Designing an antibody against CusR

A phenylalanine on a helix, with leucines and a glutamate nearby, marks this site on CusR, a bacterial copper resistance response regulator of the OmpR family. The binder is an antibody Fv. All structures and binding effects here are computed estimates, untested by experiment.

Target sequence: MLLTLTSREFAVLEVLADRADQAVSRAELVERCWDEMAEHRSNVLEVLVSQLRRKLGAPPLLHTVRGTGYRLAVAEDPAS

Starting design: VH: QVQLVQSGAEVKKPGASVKVSCKASGYSSLLRPIHWVRQAPGQGLEWMGEIIQYVLVINYNEKFKSRVTMTRDTSTSTVYMELSSLRSEDTAVYYCARNSNDSAFALWGQGTTVTVSS VL: DIQMTQSPSSLSASVGDRVTITCRASQGFIFGLAWYQQKPGKAPKLLIYSASSLHTGVPSRFSGSGSGTDFTFTISSLQPEDIATYYCQQSHNRRPTFGQGTKLEIK

The two are predicted to dock like this:
């Protein structure tokens, strides 16, 4: 289960992992993981998060926190 | 209260390998990185690498890349660092440490003394 | 890699003195500057993170400042229990490096 991540994917994952179970704002993720030349647009982070979610697989670990940003946490059981 | 508890002291001959363990006692998130740092007698601190055990992401210091293997057992919340082809210069105290929210090492194990002598 | 150079390498001071230790980086960075205290035979203990933020439970006589390449750690009034070696650390680009340490002794 060793994951191979791009430099940018690893940077985002590490910020989230340092704060596991806590929300990290979109703004802070962009500031820590993108330089000024990367342009501050919402879709660059969202595209990378989508790629990172795919690599992390199921059950989901990378969660969107509405109005705040993202959180890395162990997913709850999906049972109904 | 989370503590990092490491395995006991080791005495090794040159050319051997050593495997040091670091176990979180109490609740600890498996998603947080665990780092390995060593300190030779009378010397400063040297970062060796980090592991995120739940998703198995590893980042080695290039200086050690050919001789260090980091592994884990998520069922026991334990990470391992194995250093091979030991030399006298590898005599040191080996620490595990966990990140705080800002990549600072807020939690440290007690240290494991490894002595390499012929 | 970012090299961290501490000054001085050793320091003697009296109880009650203001003590200042500096750390210089070989290149500038924005995040990840920390200061640690290490007593003989013990693991390092985090004092300051993010250059100036005091870690929980650390006495207020400890402080940090600086940015870019120049960072300062201060003990406002030295206490006997502050005998230790102090290290700065950067973790920019996920490759932590430490200063060589400053050994603090009491006269």
């Amino acid at each position: 289960m060793l994951l191979t991540l791009t430099s940018r994917e690893f940077a985002v994952l590490e910020v989230l992992a340092d704060r596991a179970d806590q929300a990290v704002s979109r703004a802070e993720l962009v500031e820590r993981c993108w330089d000024e030349m990367a342009e501050h647009r919402s879709n660059v982070l969202e595209v990378l998060v989508s790629q990172l979610r795919r690599k992390l697989g199921a059950p989901p670990l990378l969660h969107t926190v509405r109005g705040t940003g993202y959180r890395l946490a162990v997913a709850e059981d999906p049972a109904s | 209260q989370v503590q990092l508890v490491q395995s006991g002291a080791e005495v090794k001959k040159p050319g051997a390998s050593v495997k040091v363990s670091c176990k979180a006692s109490g609740y600890s998130s498996l998603l947080r990185p665990i780092h390995w740092v060593r300190q030779a007698p009378g010397q400063g601190l040297e970062w060796m690498g980090e592991i995120i055990q739940y998703v198995l992401v590893i980042n080695y210091n290039e200086k050690f890349k050919s001789r260090v293997t980091m592994t884990r057992d998520t069922s026991t919340s334990t990470v391992y660092m194995e250093l091979s082809s030991l030399r006298s210069e590898d005599t040191a105290v080996y620490y595990c440490a966990r990140n705080s929210n800002d990549s600072a090492f807020a939690l440290w194990g007690q240290g494991t003394t490894v002595t390499v002598s012929s | 890699d970012i090299q961290m150079t501490q000054s001085p390498s050793s320091l003697s001071a009296s109880v009650g003195d203001r003590v200042t230790i500096t750390c210089r980086a070989s290149q500038g960075f924005i995040f990840g500057l920390a200061w640690y205290q290490q007593k003989p035979g013990k693991a390092p203990k985090l004092l300051i993170y993010s250059a100036s933020s005091l870690h929980t439970g650390v006495p207020s006589r400890f402080s940090g400042s600086g940015s870019g390449t120049d960072f300062t750690f201060t003990i406002s009034s030295l206490q006997p229990e502050d005998i230790a070696t102090y290290y700065c650390q950067q973790s920019h680009n996920r490759r932590p490096t430490f200063g060589q340490g400053t050994k603090l002794e009491i006269k």

Heavy and light chain residues carry the prefixes H: and L:, and target residues have none. Numbering is sequential along each chain. Each mutant is made from, and compared with, the best design so far, called the working design.

L:I30, in CDR-L1, has no steady target contact. Is predicted binding preserved, improved or reduced by L:I30->R? It is improved, and this mutant becomes the working design. The arginine forms a salt bridge with E31 and a hydrogen bond to its backbone. A long, positive side chain probably suits an acidic patch that isoleucine cannot use.

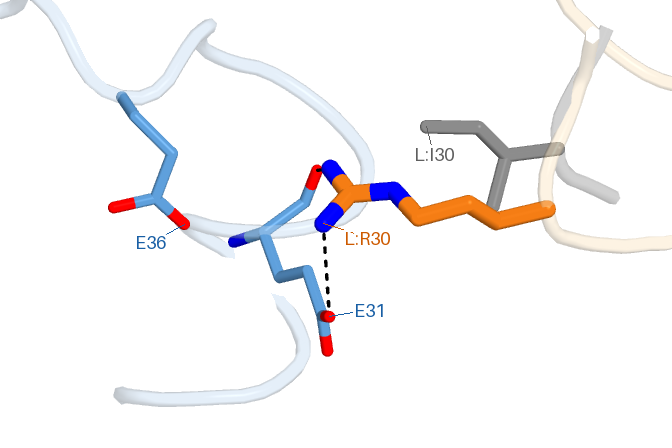
L:I30->R near target E31 and E36, with the old side chain gray, the new one orange and target residues blue. Throughout, dashed lines are the polar contacts of just the one model drawn; the discussion ignores those that don't recur across predictions.

H:E50 rests against F10, close to the like charge of E14, while H:S103 hydrogen-bonds to D18. Does H:E50->M/H:S103->P improve the fit? Yes, predicted binding improves, and both replacements join the working design. The methionine only grazes E14 and the proline only grazes D18, while H:N99 moves its hydrogen bond to the D18 backbone. Charge relief or a stiffer CDR-H3 could be responsible, but this mutant cannot separate them. In the new working design, L:R30 pairs with D35.

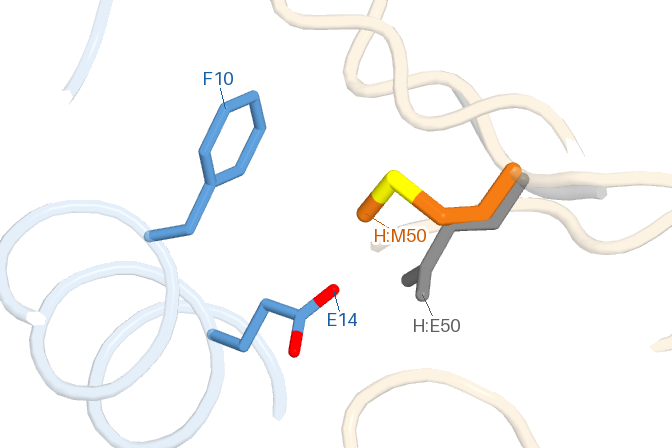
H:E50->M with target F10 and E14.

H:P33, in CDR-H1, lies against A17. Can we make H:P33->I without losing binding? Yes, predicted binding holds steady, and the working design stays as it is. Isoleucine touches both A17 and E14, and H:R32 and H:N101 gain contacts, but the L:R30 salt bridge to D35 disappears. There seems to be room for a modestly larger side chain, with no net benefit.

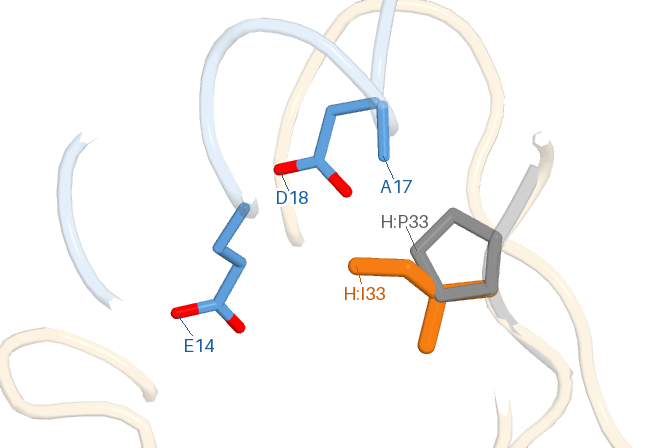
H:P33->I with target E14, A17 and D18.

H:Y54, in CDR-H2, covers L61 and V74, whereas L:F29 has no lasting target contact. What is the binding outcome of H:Y54->A/L:F29->I? A predicted reduction, so neither is kept. Neither new residue engages the target, and neighboring L:R30 and L:F31 lose their contacts. Alanine is probably too short to cover the hydrophobic patch, but the light chain replacement may also unsettle CDR-L1.

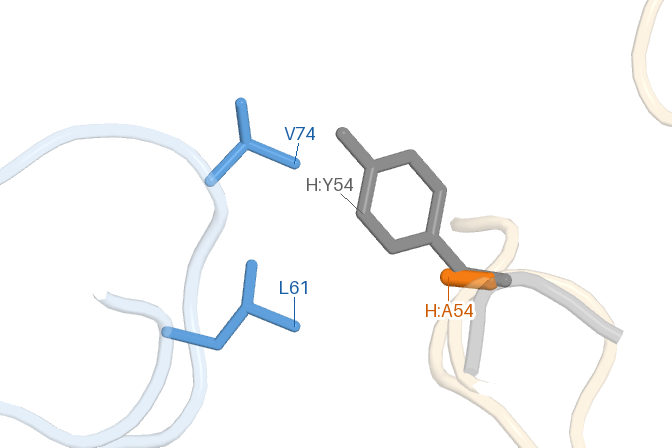
H:Y54->A with target L61 and V74.

With H:P33 against A17 and L:R30 paired with D35, does H:P33->Y/L:R30->I tend to improve or spoil binding? It is predicted to spoil it badly, and the mutant is dropped. No reliable bound arrangement emerges. Losing the arginine undoes an earlier gain, but the starting design docks with isoleucine there. Tyrosine may therefore be too bulky beside the target helix, although it is not tested alone.

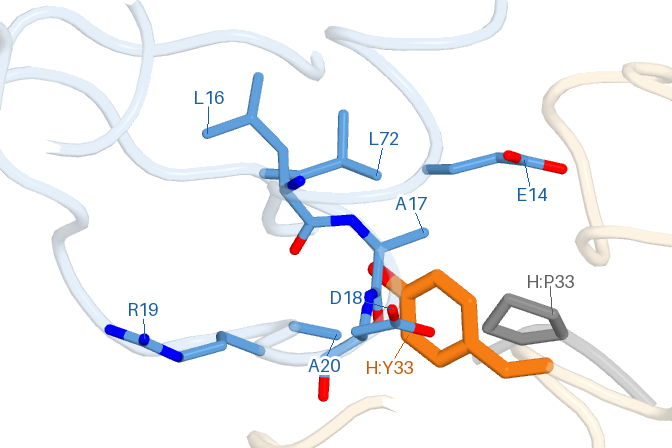
H:P33->Y laid onto the earlier design's pose, with target residues including E14, A17, D18 and A20.

H:V57, in CDR-H2, nestles among L3, L5, F10 and L13. Does H:V57->I preserve, improve or reduce binding? Predicted binding is reduced, so valine stays. Isoleucine loses L5, H:I52 and H:V55 lose their hydrophobic partners, and the backbone hydrogen bond between H:L56 and L3 breaks. One extra carbon apparently overfills a snug pocket and shifts the loop.

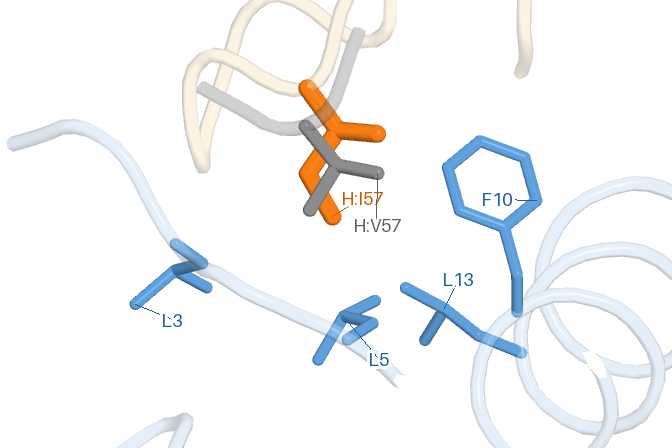
H:V57->I with target L3, L5, F10 and L13.

H:Q53 sits in the same loop without a steady target contact. Does H:Q53->M make the surfaces more complementary? No, predicted binding is essentially unchanged, and glutamine stays. Methionine finds no partner either, which may explain the indifference. The contact of H:I52 with L13 and the D35 salt bridge both lapse without evident cost.

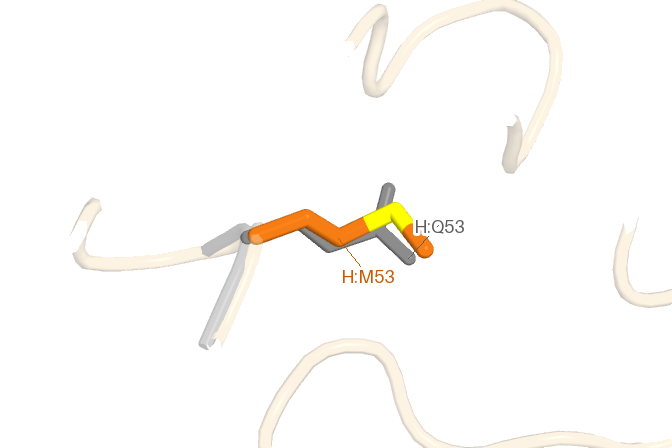
H:Q53->M, with no target residue close enough to be drawn.

L:F31 leans on E31 and R32. Is L:F31->Y safe to make? Yes, modeled binding holds steady, though with no gain the replacement is not adopted. Tyrosine touches the same two residues. The shared ring probably does the work, with the hydroxyl adding little.

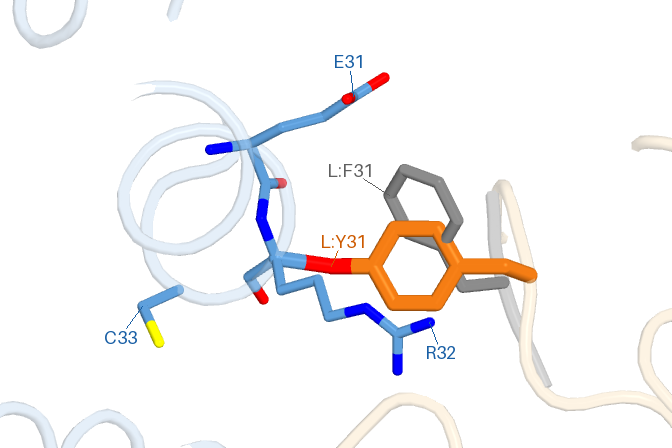
L:F31->Y with target E31, R32 and C33.

H:M50 only brushes E14. What does the reversal H:M50->E do to binding? No meaningful shift is predicted, and methionine stays. Glutamate again lies on F10 near the like charge of E14, and L:R30 regains its salt bridge with E31. Charge repulsion here thus seems to cost little, which points to H:S103->P as the likelier source of the earlier paired gain.

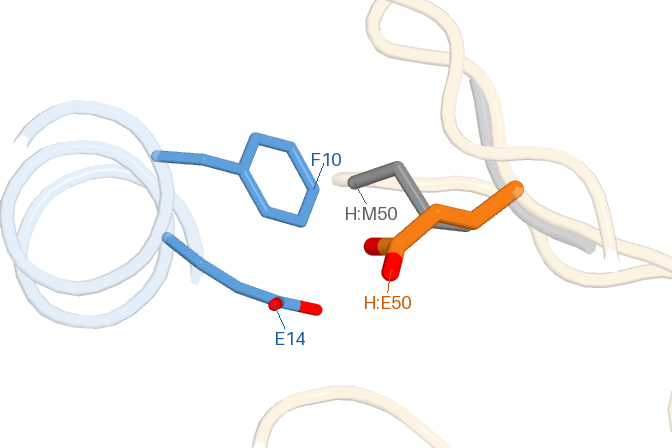
H:M50->E with target F10 and E14.

L:R94, in CDR-L3, stretches across F10, A11 and E14. Would L:R94->K tend to help or harm binding? Neither, by prediction, so arginine remains. Lysine keeps only the F10 contact. A long, positive side chain reaching that ring may be sufficient.

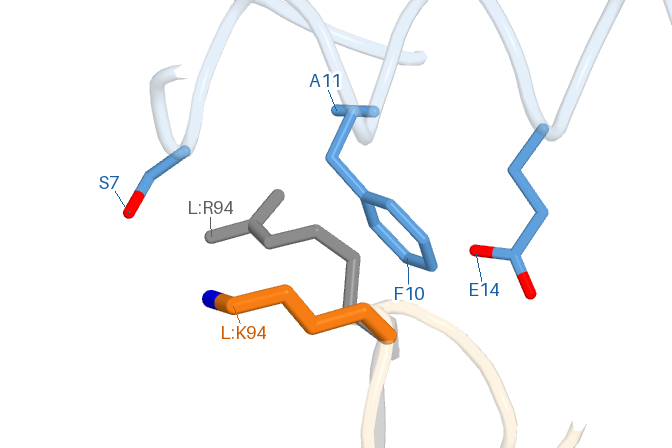
L:R94->K with target S7, F10, A11 and E14.

H:L31, in CDR-H1, fits against L72 and A73. Is binding preserved, improved or reduced after H:L31->Y? It is predicted to be greatly reduced, and leucine stays. The mutant has no dependable docked position, so there are no new contacts to inspect. A large, rigid ring with a polar tip plausibly cannot fit where leucine does.

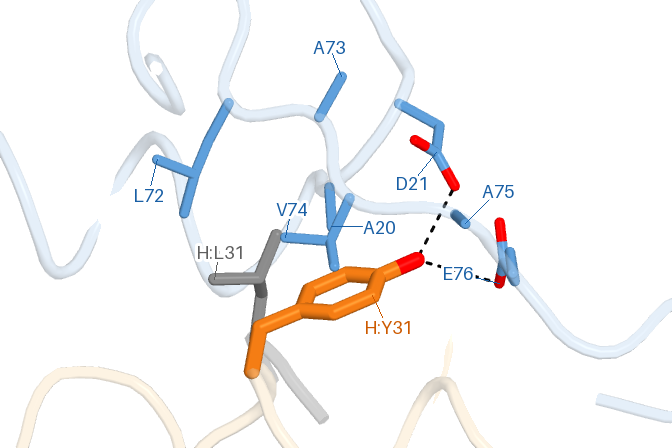
H:L31->Y with target residues including A20, D21, L72 and A73.

H:Y27 just skims D21, and H:Y54 covers L61 and V74. Does H:Y27->N/H:Y54->H improve the interface? No, predicted binding is about the same, and neither is carried forward. Asparagine makes no steady contact, while histidine keeps L61 and gives up V74. Considering the alanine mutant too, a ring that reaches L61 may be enough at H:54, though both mutants carry a second replacement.

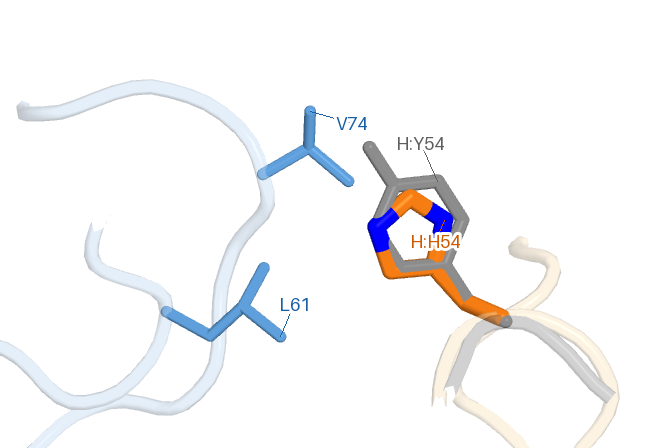
H:Y54->H with target L61 and V74.

H:L31 touches L72 and A73, and L:R94 spans F10, A11 and E14. Can we make H:L31->S/L:R94->E and keep binding? No, predicted binding drops sharply, and the pair is discarded. Serine retains only L72, glutamate makes glancing contact with S7, F10 and E14, and the H:L56 backbone bond to L3 is lost. Less hydrophobic burial and a negative charge near E14 are both plausible causes, and neither is isolated.

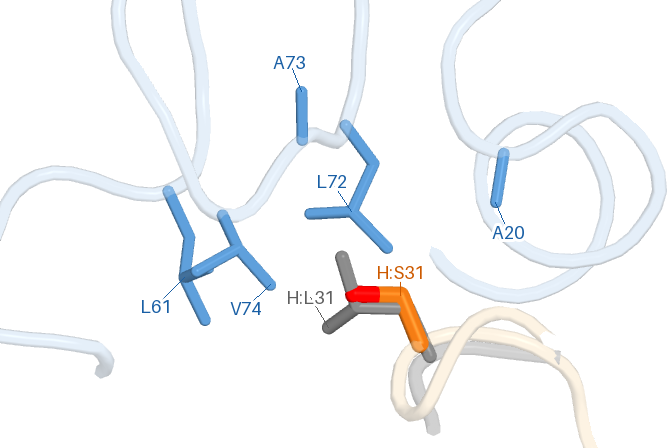
H:L31->S with target residues including A20, L72 and A73.

H:I52 rests on L13, beside the pocket holding H:V57. What comes of H:I52->F/H:V57->I? A large predicted reduction, so the working design is unchanged. Phenylalanine touches L13 and A17, isoleucine keeps only L5 and F10, H:V55 trades L56 for L3, and the D35 salt bridge goes. The loss exceeds that of H:V57->I alone, suggesting that the ring adds to the crowding.

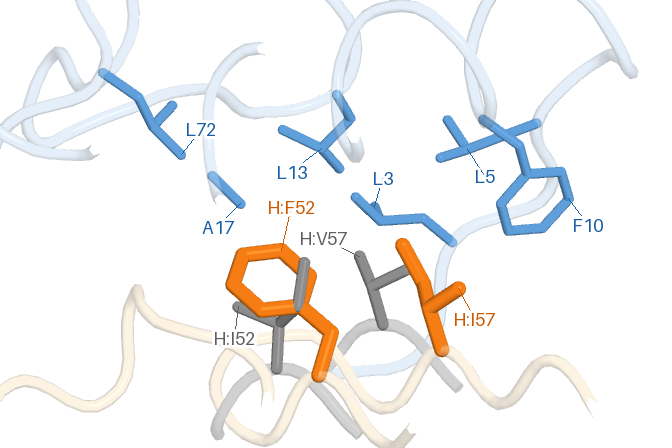
H:I52->F/H:V57->I with target residues including L3, L5, F10, L13 and A17.

H:I52 contacts L13, while L:H92, in CDR-L3, has no steady partner. Is H:I52->T/L:H92->Y likely to improve or spoil binding? It is predicted to spoil it severely, and neither is kept. Tyrosine lies against E31 and hydrogen-bonds to it, with a backbone hydrogen bond to R32. Threonine, however, leaves L13 and only grazes A17. H:Y54 loses V74, and H:L56 loses M1 and its bond to L3. New contacts apparently fail to offset a displaced CDR-H2, which either replacement could cause.

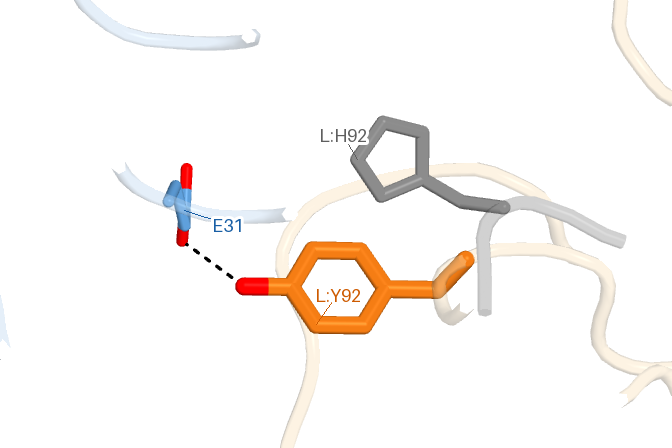
L:H92->Y with target E31, showing the old binder laid onto the new pose.

The best design overall carries L:I30->R/H:E50->M/H:S103->P. Its predicted binding is far better than that of the starting design, and its interface is modeled with confidence.

Final design: VH: QVQLVQSGAEVKKPGASVKVSCKASGYSSLLRPIHWVRQAPGQGLEWMGMIIQYVLVINYNEKFKSRVTMTRDTSTSTVYMELSSLRSEDTAVYYCARNSNDPAFALWGQGTTVTVSS VL: DIQMTQSPSSLSASVGDRVTITCRASQGFRFGLAWYQQKPGKAPKLLIYSASSLHTGVPSRFSGSGSGTDFTFTISSLQPEDIATYYCQQSHNRRPTFGQGTKLEIK

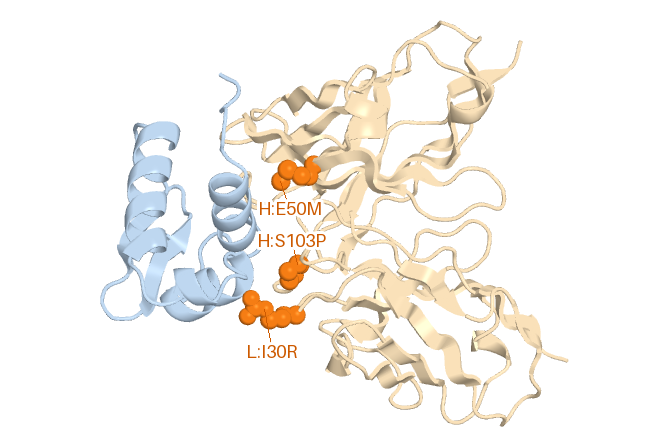
The whole final complex, with the target pale blue, the binder pale orange and side chains that differ from the start as orange spheres.

The predictions favor closely sized hydrophobic residues at the heart of this site: valine at H:57 among L3, L5, F10 and L13, isoleucine at H:52 on L13, and leucine at H:31 on L72 and A73. They suggest a ring at H:54 over L61 and proline or isoleucine at H:33 beside A17. The H:L56 backbone bond to L3 looks worth protecting, since every docked mutant that loses it fares worse.

Around that core, the models favor arginine at L:30 near E31 and D35, an aromatic ring at L:31, and arginine or lysine at L:94 by F10. D18 is met by hydrogen bonds from H:R32 and H:N99, and Q22 by one from H:N101. Proline appears useful at H:103, while H:50 accepts methionine or glutamate. The predictions argue against added bulk at H:57 and tyrosine at H:31. Less certainly, because the evidence comes from paired replacements, they disfavor large rings at H:33 or H:52, small residues at H:31, H:52 or H:54, and a negative charge at L:94.